The target is a MarR-family DNA-binding transcriptional regulator from Bacillota.

Target sequence: MSTEKTRETLNELLVKLFNYILYIEERNLKAKGISLTMSEVHLLENVRNAKNNNMSSIAANMMITKGTLSVNSVKLIKKGYLEKYKDEGDKRISRIKITDKALDVLAIHDEFHEELIDKAVEGLNPRDAEIFNNSIESILLYFRRLYRNHYIQDDLK

Starting minibinder sequence: SEEERTGEELREELRDFMNRIDYDSPEALRQYEEFSRRFSRKAAGVSSAAAVIAIFLVNILGFLISQ

Predicted structure:
């Protein structure tokens, strides 16, 4: 079997599984009356986790343009998930933070991913766990590249 | 090698299952359980990163189908 065919099969598996994760989580959110897209949920997550909550810093961490973040933030503010405010020390700086409504959504999101990981590693014996740990960097690098290609096309070397 | 060939077979089997299954069907969980049992039995004879990664992916798939 050629190396090219092996890469094609692995890529198909990872892309399909990644998309299925997104589909199932979005479906679960809809069942709970939450009509946010996964992109919107990930935006809220990035705002919650941001050490610096100014618009430029958040956009950089998300690997999107400031313009894209600005447009998507307006929609989420209107829906009650984000609040925009001026920095207390420098009124030229706009900051955003999540609301309690967003925290409720993120709690559901966090629980889904905790359960996903618990299931994914369920029953690994010590030998298999060692093999998995040695391979995890390759999986993380693949998903990191997939995310960059999905949102931002940049120079890949 | 025999391990490399078996790893390729495991990946193909998983891909074929994912393309065949109707994820919204009430039969999906039963079909997954049958597939997972056979897959795990075949993978148990292989001590390689490819087999461990494949089992990891199969476990994720099982979680998603159970939702």
């Amino acid at each position: 079997m050629s190396t090219e065919k092996t890469r094609e099969t692995l890529n198909e598996l990872l892309v399909k599984l990644f998309n299925y994760i997104l589909y199932i989580e979005e479906r679960n959110l809809k069942a709970k009356g939450i009509s946010l897209t996964m992109s919107e949920v990930h935006l809220l997550e990035n705002v919650r986790n941001a050490k610096n909550n100014n618009m430029s810093s958040i956009a950089a961490n998300m690997m999107i343009t400031k313009g894209t973040l600005s447009v998507n933030s307006v929609k989420l503010i209107k829906k009650g998930y984000l609040e925009k405010y001026k920095d207390e020390g420098d009124k030229r700086i706009s900051r955003i933070k999540i609301t309690d409504k967003a925290l409720d959504v993120l709690a559901i999101h966090d629980e889904f991913h905790e359960e996903l990981i618990d299931k994914a590693v369920e029953g690994l014996n010590p030998r298999d766990a060692e093999i998995f740990n040695n391979s995890i960097e390759s999986i993380l690098l693949y998903f990191r590249r997939l995310y960059r290609n999905h949102y931002i096309q940049d120079d890949l070397k | 090698s025999e391990e490399e060939r078996t790893g390729e077979e495991l990946r193909e089997e998983l891909r074929d299952f994912m393309n065949r299954i109707d994820y919204d069907s009430p039969e999906a969980l039963r079909q997954y359980e049958e597939f997972s049992r056979r897959f795990s039995r075949k993978a148990a004879g292989v001590s390689s990163a490819a087999a461990v990664i494949a089992i990891f992916l199969v476990n994720i798939l099982g979680f998603l189908i159970s939702q």

All structures and binding outcomes here are predictions, with no affinity measurements behind them.

The first trial, N19D, leaves predicted binding about the same. Asn19, in the binder's first helix, hydrogen bonds to target Lys16. Aspartate turns that bond into a salt bridge, but it also places a negative charge near target Glu12. The attraction and the repulsion may roughly cancel, and the starting design remains the current lead.

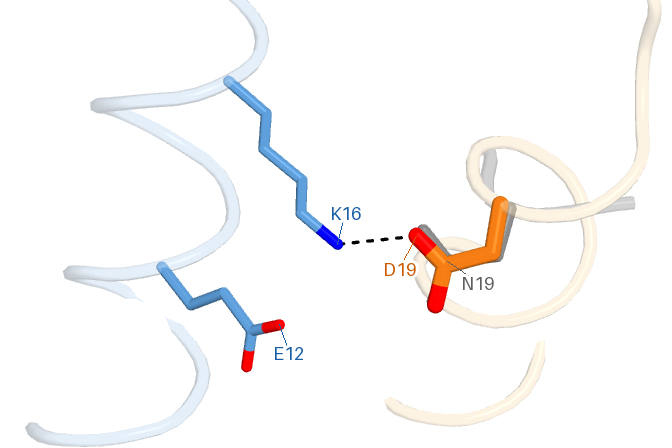
N19D is shown with the old side chain in gray, the new one in orange, and target Glu12 and Lys16 in blue. These views use one predicted model apiece and draw its polar contacts as dashes; the text counts only contacts that most of the models share.

With L14F, computed binding is again essentially unchanged. Leu14 of the binder's first helix rests against target Leu13, and the larger phenylalanine reaches Leu17 as well. Touching more of the target does not by itself improve a design, and leucine stays.

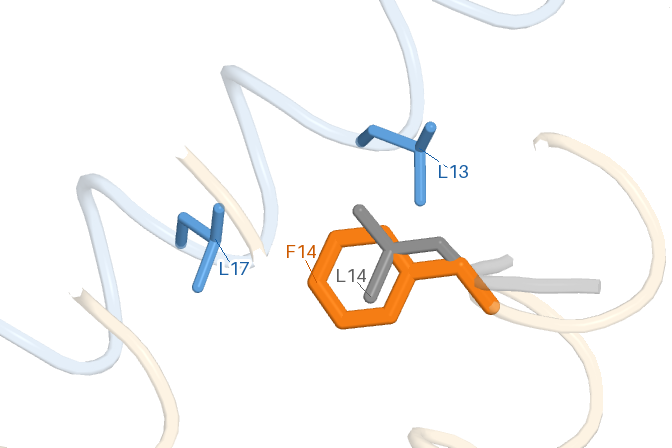
L14F is shown beside target Leu13 and Leu17.

M18D is predicted to weaken binding greatly. Met18, also in the binder's first helix, lies against target Lys16 and Leu17. With aspartate there, the binder cannot be placed reliably on the target, so there are no new contacts to compare. A likely explanation is that a short, charged side chain cannot cover the nonpolar surface that methionine covers, and is costly to remove from water. The mutation is dropped.

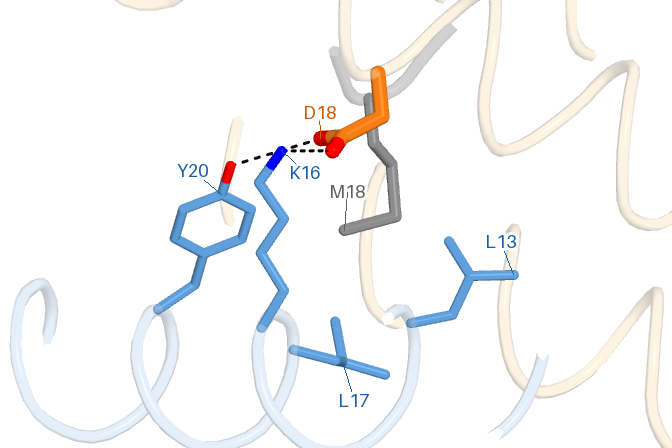
M18D is shown with target Leu13, Lys16, Leu17 and Tyr20.

The next trial, I65G, gives a large predicted loss. Ile65, in the binder's third helix, only grazes target Tyr20, yet the glycine variant yields no dependable model of the complex. So faint a contact does not explain the result. Glycine favors helices poorly and has no side chain to pack, so the damage may be to the binder's own fold. Ile65 is retained.

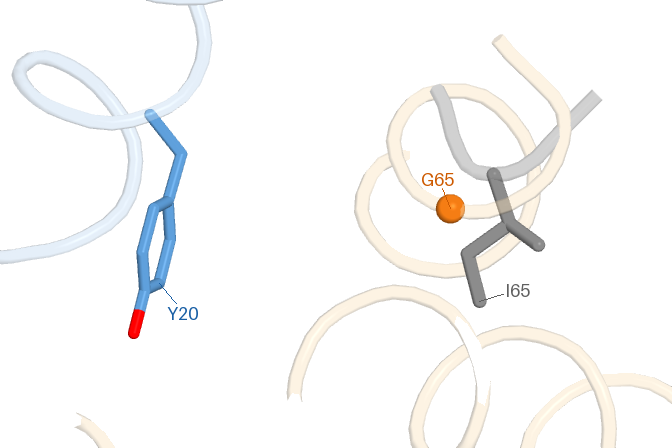
I65G is shown near target Tyr20.

For F56V, the predicted effect is positive. Phe56 in the binder's third helix contacts target Ala120, Val121 and Phe132, whereas valine keeps Ala120 and Phe132 and gives up Val121. Both side chains are hydrophobic, so the difference may be one of fit, with the smaller residue letting the helix settle more comfortably against the target. This variant becomes the current lead.

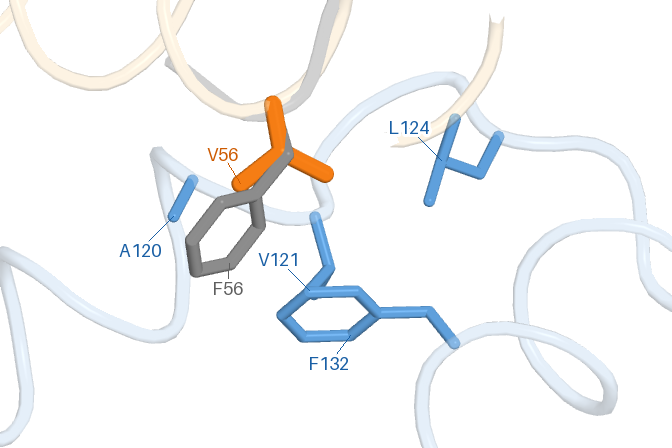
F56V is shown among target Ala120, Val121, Leu124 and Phe132.

With F63W, computed binding goes down. Phe63, toward the end of the binder's third helix, sits against target Phe112, Glu115, Leu116 and Lys119. Tryptophan touches the same residues, and binder Asn19 even gains a hydrogen bond to target Glu12. The contacts do not account for the loss, although the larger ring may fit the site less well. The current lead keeps phenylalanine.

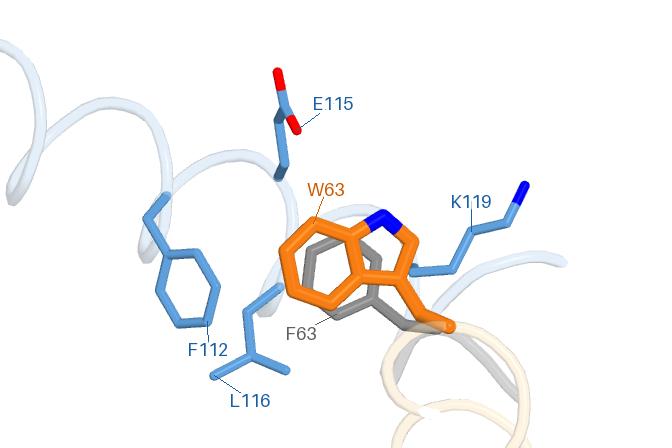
F63W is shown against target Phe112, Glu115, Leu116 and Lys119.

I60W is computed to be unfavorable. In the current lead, Ile60 of the third helix packs against target Leu116 and Ala120. Tryptophan keeps both, reaches target Leu17 and hydrogen bonds to the backbone of Leu116, but the neighboring binder residue Leu61 loses its own contact with Leu17. The bulky ring seems to make its contacts at the expense of the packing around it, and it is not kept.

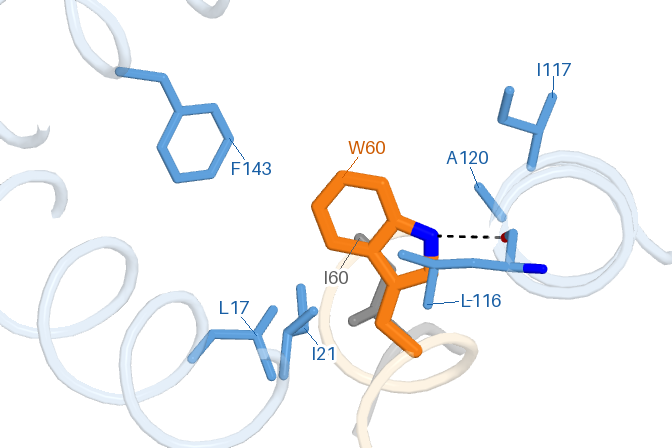
I60W is shown with surrounding target residues, including Leu17, Leu116 and Ala120.

R15Y makes little difference to predicted binding. Arg15 in the binder's first helix lies along target Glu12 and Leu13. Tyrosine retains these contacts, adds target Thr9 and hydrogen bonds to Glu12. Nearby, target Leu13 gains a contact with binder Met18 and loses one with binder Arg11. The rearrangement appears to be an even trade, so Arg15 remains.

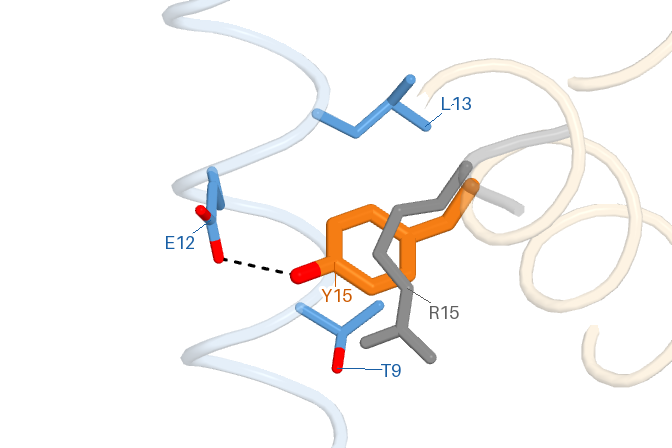
R15Y is shown alongside target Thr9, Glu12 and Leu13.

F63E has a negative predicted effect. Glutamate at binder position 63 still touches target Leu116 and Lys119, but it loses Phe112 and brings its charge close to Glu115. A new contact between binder Leu64 and target Leu116 does not make up the difference, and the mutation is set aside. Together with F63W, this suggests that the site prefers a nonpolar side chain of about phenylalanine's size.

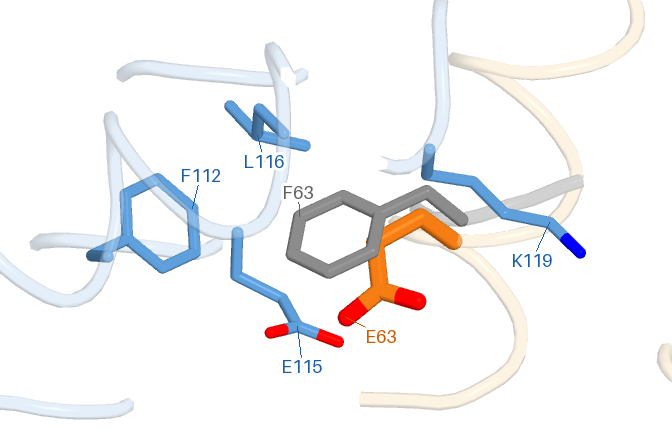
F63E is shown with target Phe112, Glu115, Leu116 and Lys119.

The next trial combines E8I and Y23I, and computed binding goes up. In the binder's first helix, Glu8 touches target Met1 and Thr6 and hydrogen bonds to the latter, while Ile8 keeps only the packing against Thr6. In the loop after that helix, binder Tyr23 contacts target Tyr20, while Ile23 meets target Tyr20, Tyr23 and Ile24. Binder Met18 now reaches target Tyr20, and binder Asp24 both touches and hydrogen bonds to target Tyr23, although a backbone hydrogen bond between binder Gln67 and target Arg27 is lost.

Closer seating of the loop on this largely nonpolar patch is a plausible cause, but neither mutation is tested alone, so the credit belongs to the pair. Both enter the current lead.

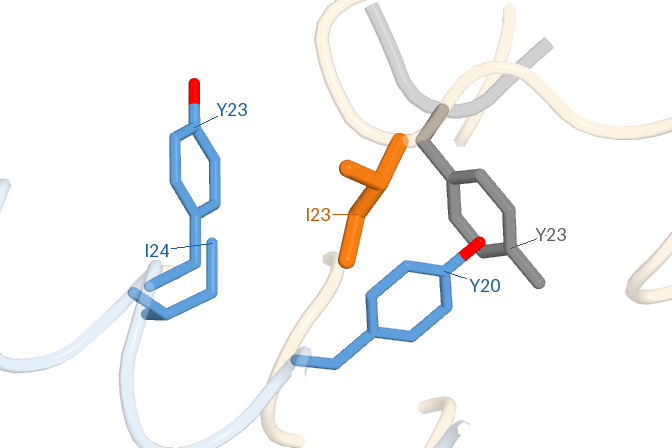
The binder's Y23I is shown beside target Tyr20, Tyr23 and Ile24.

Together, D24N and V56L are predicted to weaken binding. In the binder's loop, Asn24 keeps the interactions of Asp24 with target Tyr23 but replaces the salt bridge to target Arg27 with a hydrogen bond. In the third helix, Val56 rests on target Ala120, whereas Leu56 meets Val121, Leu124 and Phe132 instead. Binder Glu12 also gains a hydrogen bond to target Thr9. The lost charge pair, the extra bulk at position 56, or both could be responsible, and neither mutation is carried forward.

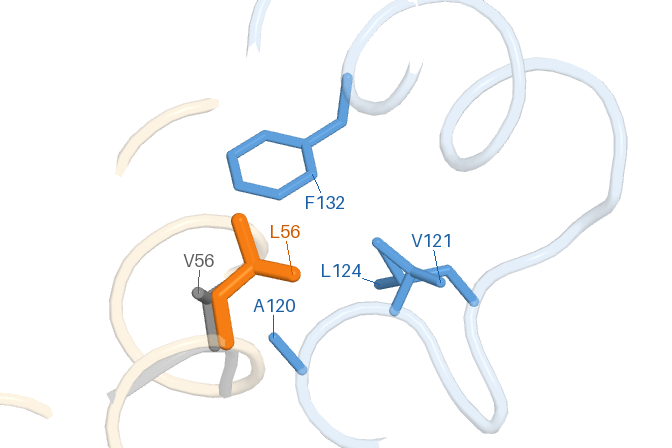
V56L is shown among target Ala120, Val121, Leu124 and Phe132.

R11L brings a predicted gain. At this position in the binder's first helix, arginine and leucine both lie against target Leu13. Leucine may be the better partner because it covers a hydrophobic side chain without bringing a charge along. Hydrogen bonds also appear elsewhere, from binder Arg15 to target Thr9 and from binder Ser47 to target Asp128, and these may contribute. Leu11 joins the current lead.

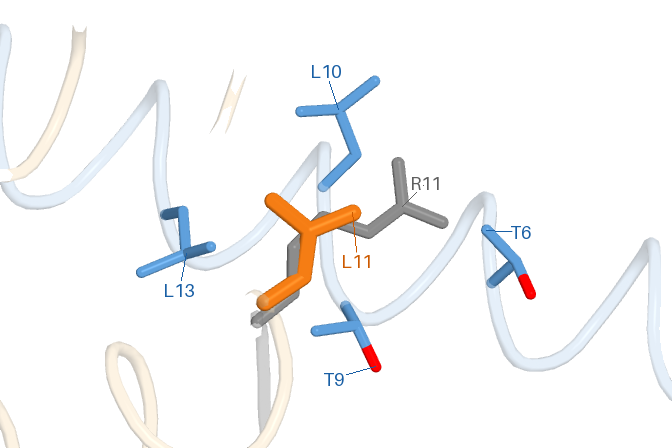
R11L is shown with target Thr6, Thr9, Leu10 and Leu13.

The pair V52K and N59L is computed to be unfavorable. Both positions lie in the binder's third helix. Val52 contacts target Asp128, Ile131 and Phe132, while lysine forms a salt bridge with Asp128 and leaves the hydrophobic residues behind. Binder Asn59 hydrogen bonds to the target backbone at Ala120 and Glu122, which leucine can touch but cannot bond to. Binder Ser47 also loses its hydrogen bond to Asp128, while binder Val56 picks up target Leu124.

Each mutation gives up something that plausibly matters, nonpolar packing in one case and backbone hydrogen bonds in the other. Their effects cannot be separated, and both are discarded.

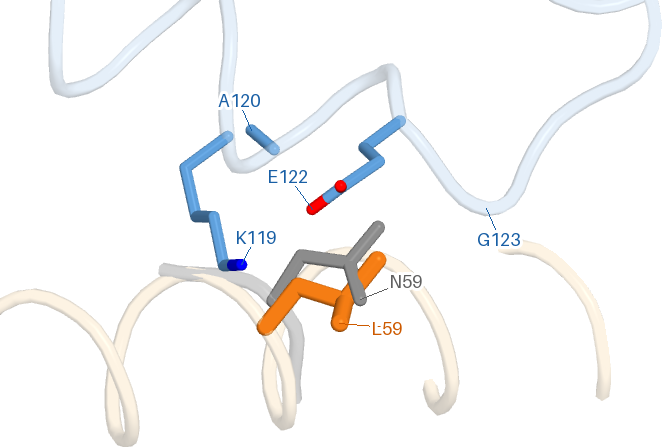
N59L is shown next to target Lys119, Ala120, Glu122 and Gly123.

N19L is predicted to be roughly neutral. In the current lead, Asn19 hydrogen bonds to target Glu12 and Lys16. Leucine makes no lasting contact with the target, and binder Arg15 no longer rests on target Glu12. As with N19D, the result suggests that these polar interactions add little, perhaps because water satisfies the same groups nearly as well. Asparagine stays.

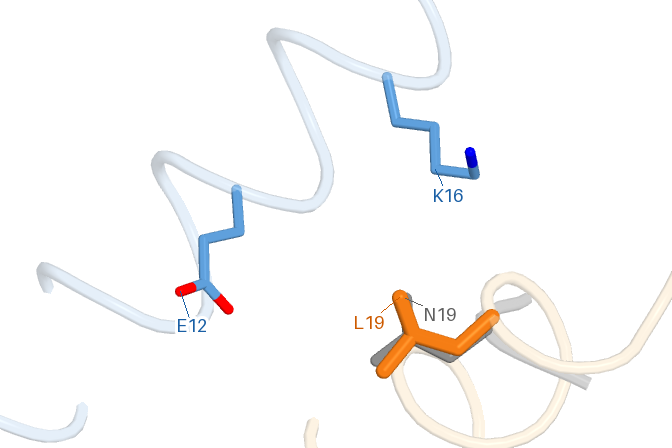
N19L is shown near target Glu12 and Lys16.

With I55L, computed binding holds steady. Ile55 of the binder's third helix only brushes target Leu124, and leucine packs against it more fully. This conservative exchange apparently alters too little to matter, so the current lead is unchanged.

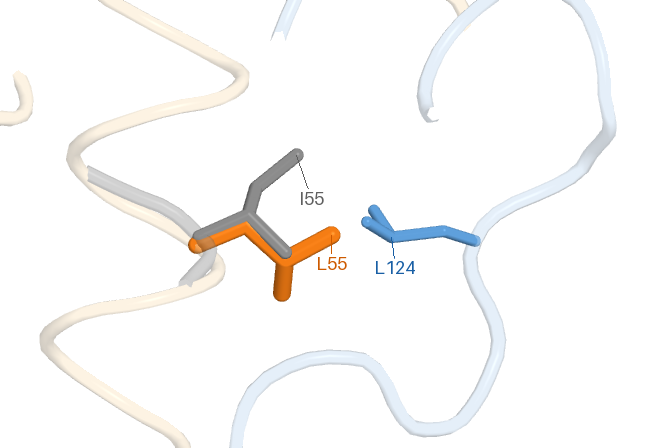
I55L is shown beside target Leu124.

For S48F, the predicted effect is strongly negative. Ser48, in the loop before the binder's third helix, has no consistent contact with the target, and phenylalanine makes only a glancing one with target Ile131. These contacts leave the loss unexplained. One possibility is that a large hydrophobic ring disturbs the shape of the loop or the start of the helix. Serine is retained.

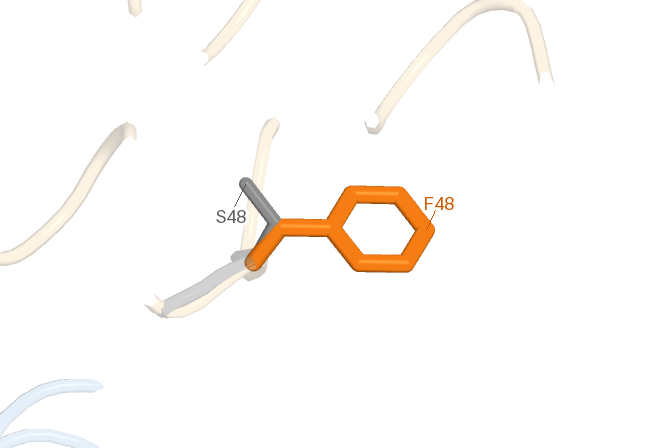
S48F is shown with no target residue close enough to be drawn.

E12K produces no appreciable change in predicted binding. In the current lead, Glu12 of the first helix skims target Lys5 and Thr9, and lysine skims only Thr9. Contacts of binder Arg15 with target Glu12 and of binder Ile60 with target Leu116 drop out at no evident cost. Tolerance of a charge reversal suggests that this position contributes little, and the mutation is not adopted.

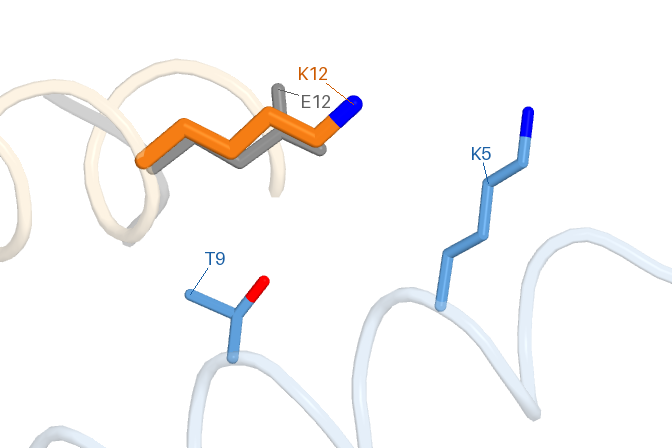
The binder's E12K is shown near target Lys5 and Thr9.

E12S likewise leaves computed binding about where it was. Serine loses the faint contact with target Lys5 and remains just within reach of Thr9. Acidic, basic and small neutral side chains thus fare alike at binder position 12, as expected at the rim of an interface. Glu12 stays.

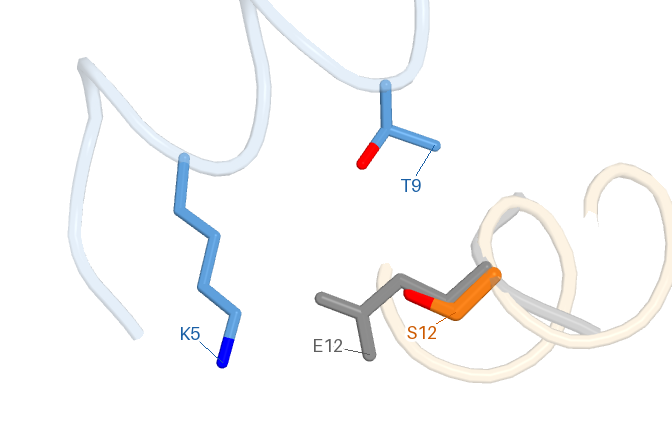
The binder's E12S is shown near target Lys5 and Thr9.

The best design in the series carries E8I, R11L, Y23I and F56V. It shows a large predicted gain over the starting design, and its interface is modelled with confidence.

Final minibinder sequence: SEEERTGIELLEELRDFMNRIDIDSPEALRQYEEFSRRFSRKAAGVSSAAAVIAIVLVNILGFLISQ

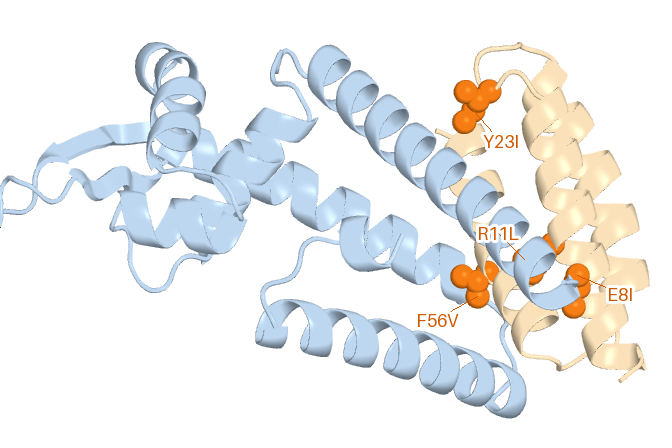
The whole final complex is shown with the target in pale blue, the binder in pale orange, and the side chains that differ from the start as orange spheres.

Against this target, the predictions favor a binder that lays moderately sized hydrophobic side chains along two helices. On the first helix, Leu11 and Leu14 cover target Leu13, and Met18 spans target Lys16, Leu17 and Tyr20. In the following loop, Ile23, favored in combination with Ile8, meets target Tyr20 and Ile24. On the third helix, compact valines at 52 and 56 lie against target Phe132, Ile60 covers target Leu116 and Ala120, and Phe63 sits by target Phe112 and Leu116. Binder Leu57, Leu61 and Leu64 complete the surface, facing the target helix that runs through Leu13 to Ile24.

Among the polar contacts, the predictions favor keeping binder Asp24 paired with target Arg27 and binder Asn59 bonded to the target backbone, although the evidence for each comes only from a double mutation. Binder positions 12, 14, 15, 19 and 55 tolerate the substitutions tried without benefiting from them.

The predictions argue against an acidic residue at binder position 18 or 63, tryptophan at 60 or 63, and phenylalanine in place of valine at 56. They also strongly disfavor glycine at 65 and phenylalanine at 48, positions that hardly meet the target but may maintain the binder's shape. Overall, they reward nonpolar side chains that fit the available space over larger ones that simply touch more of the target.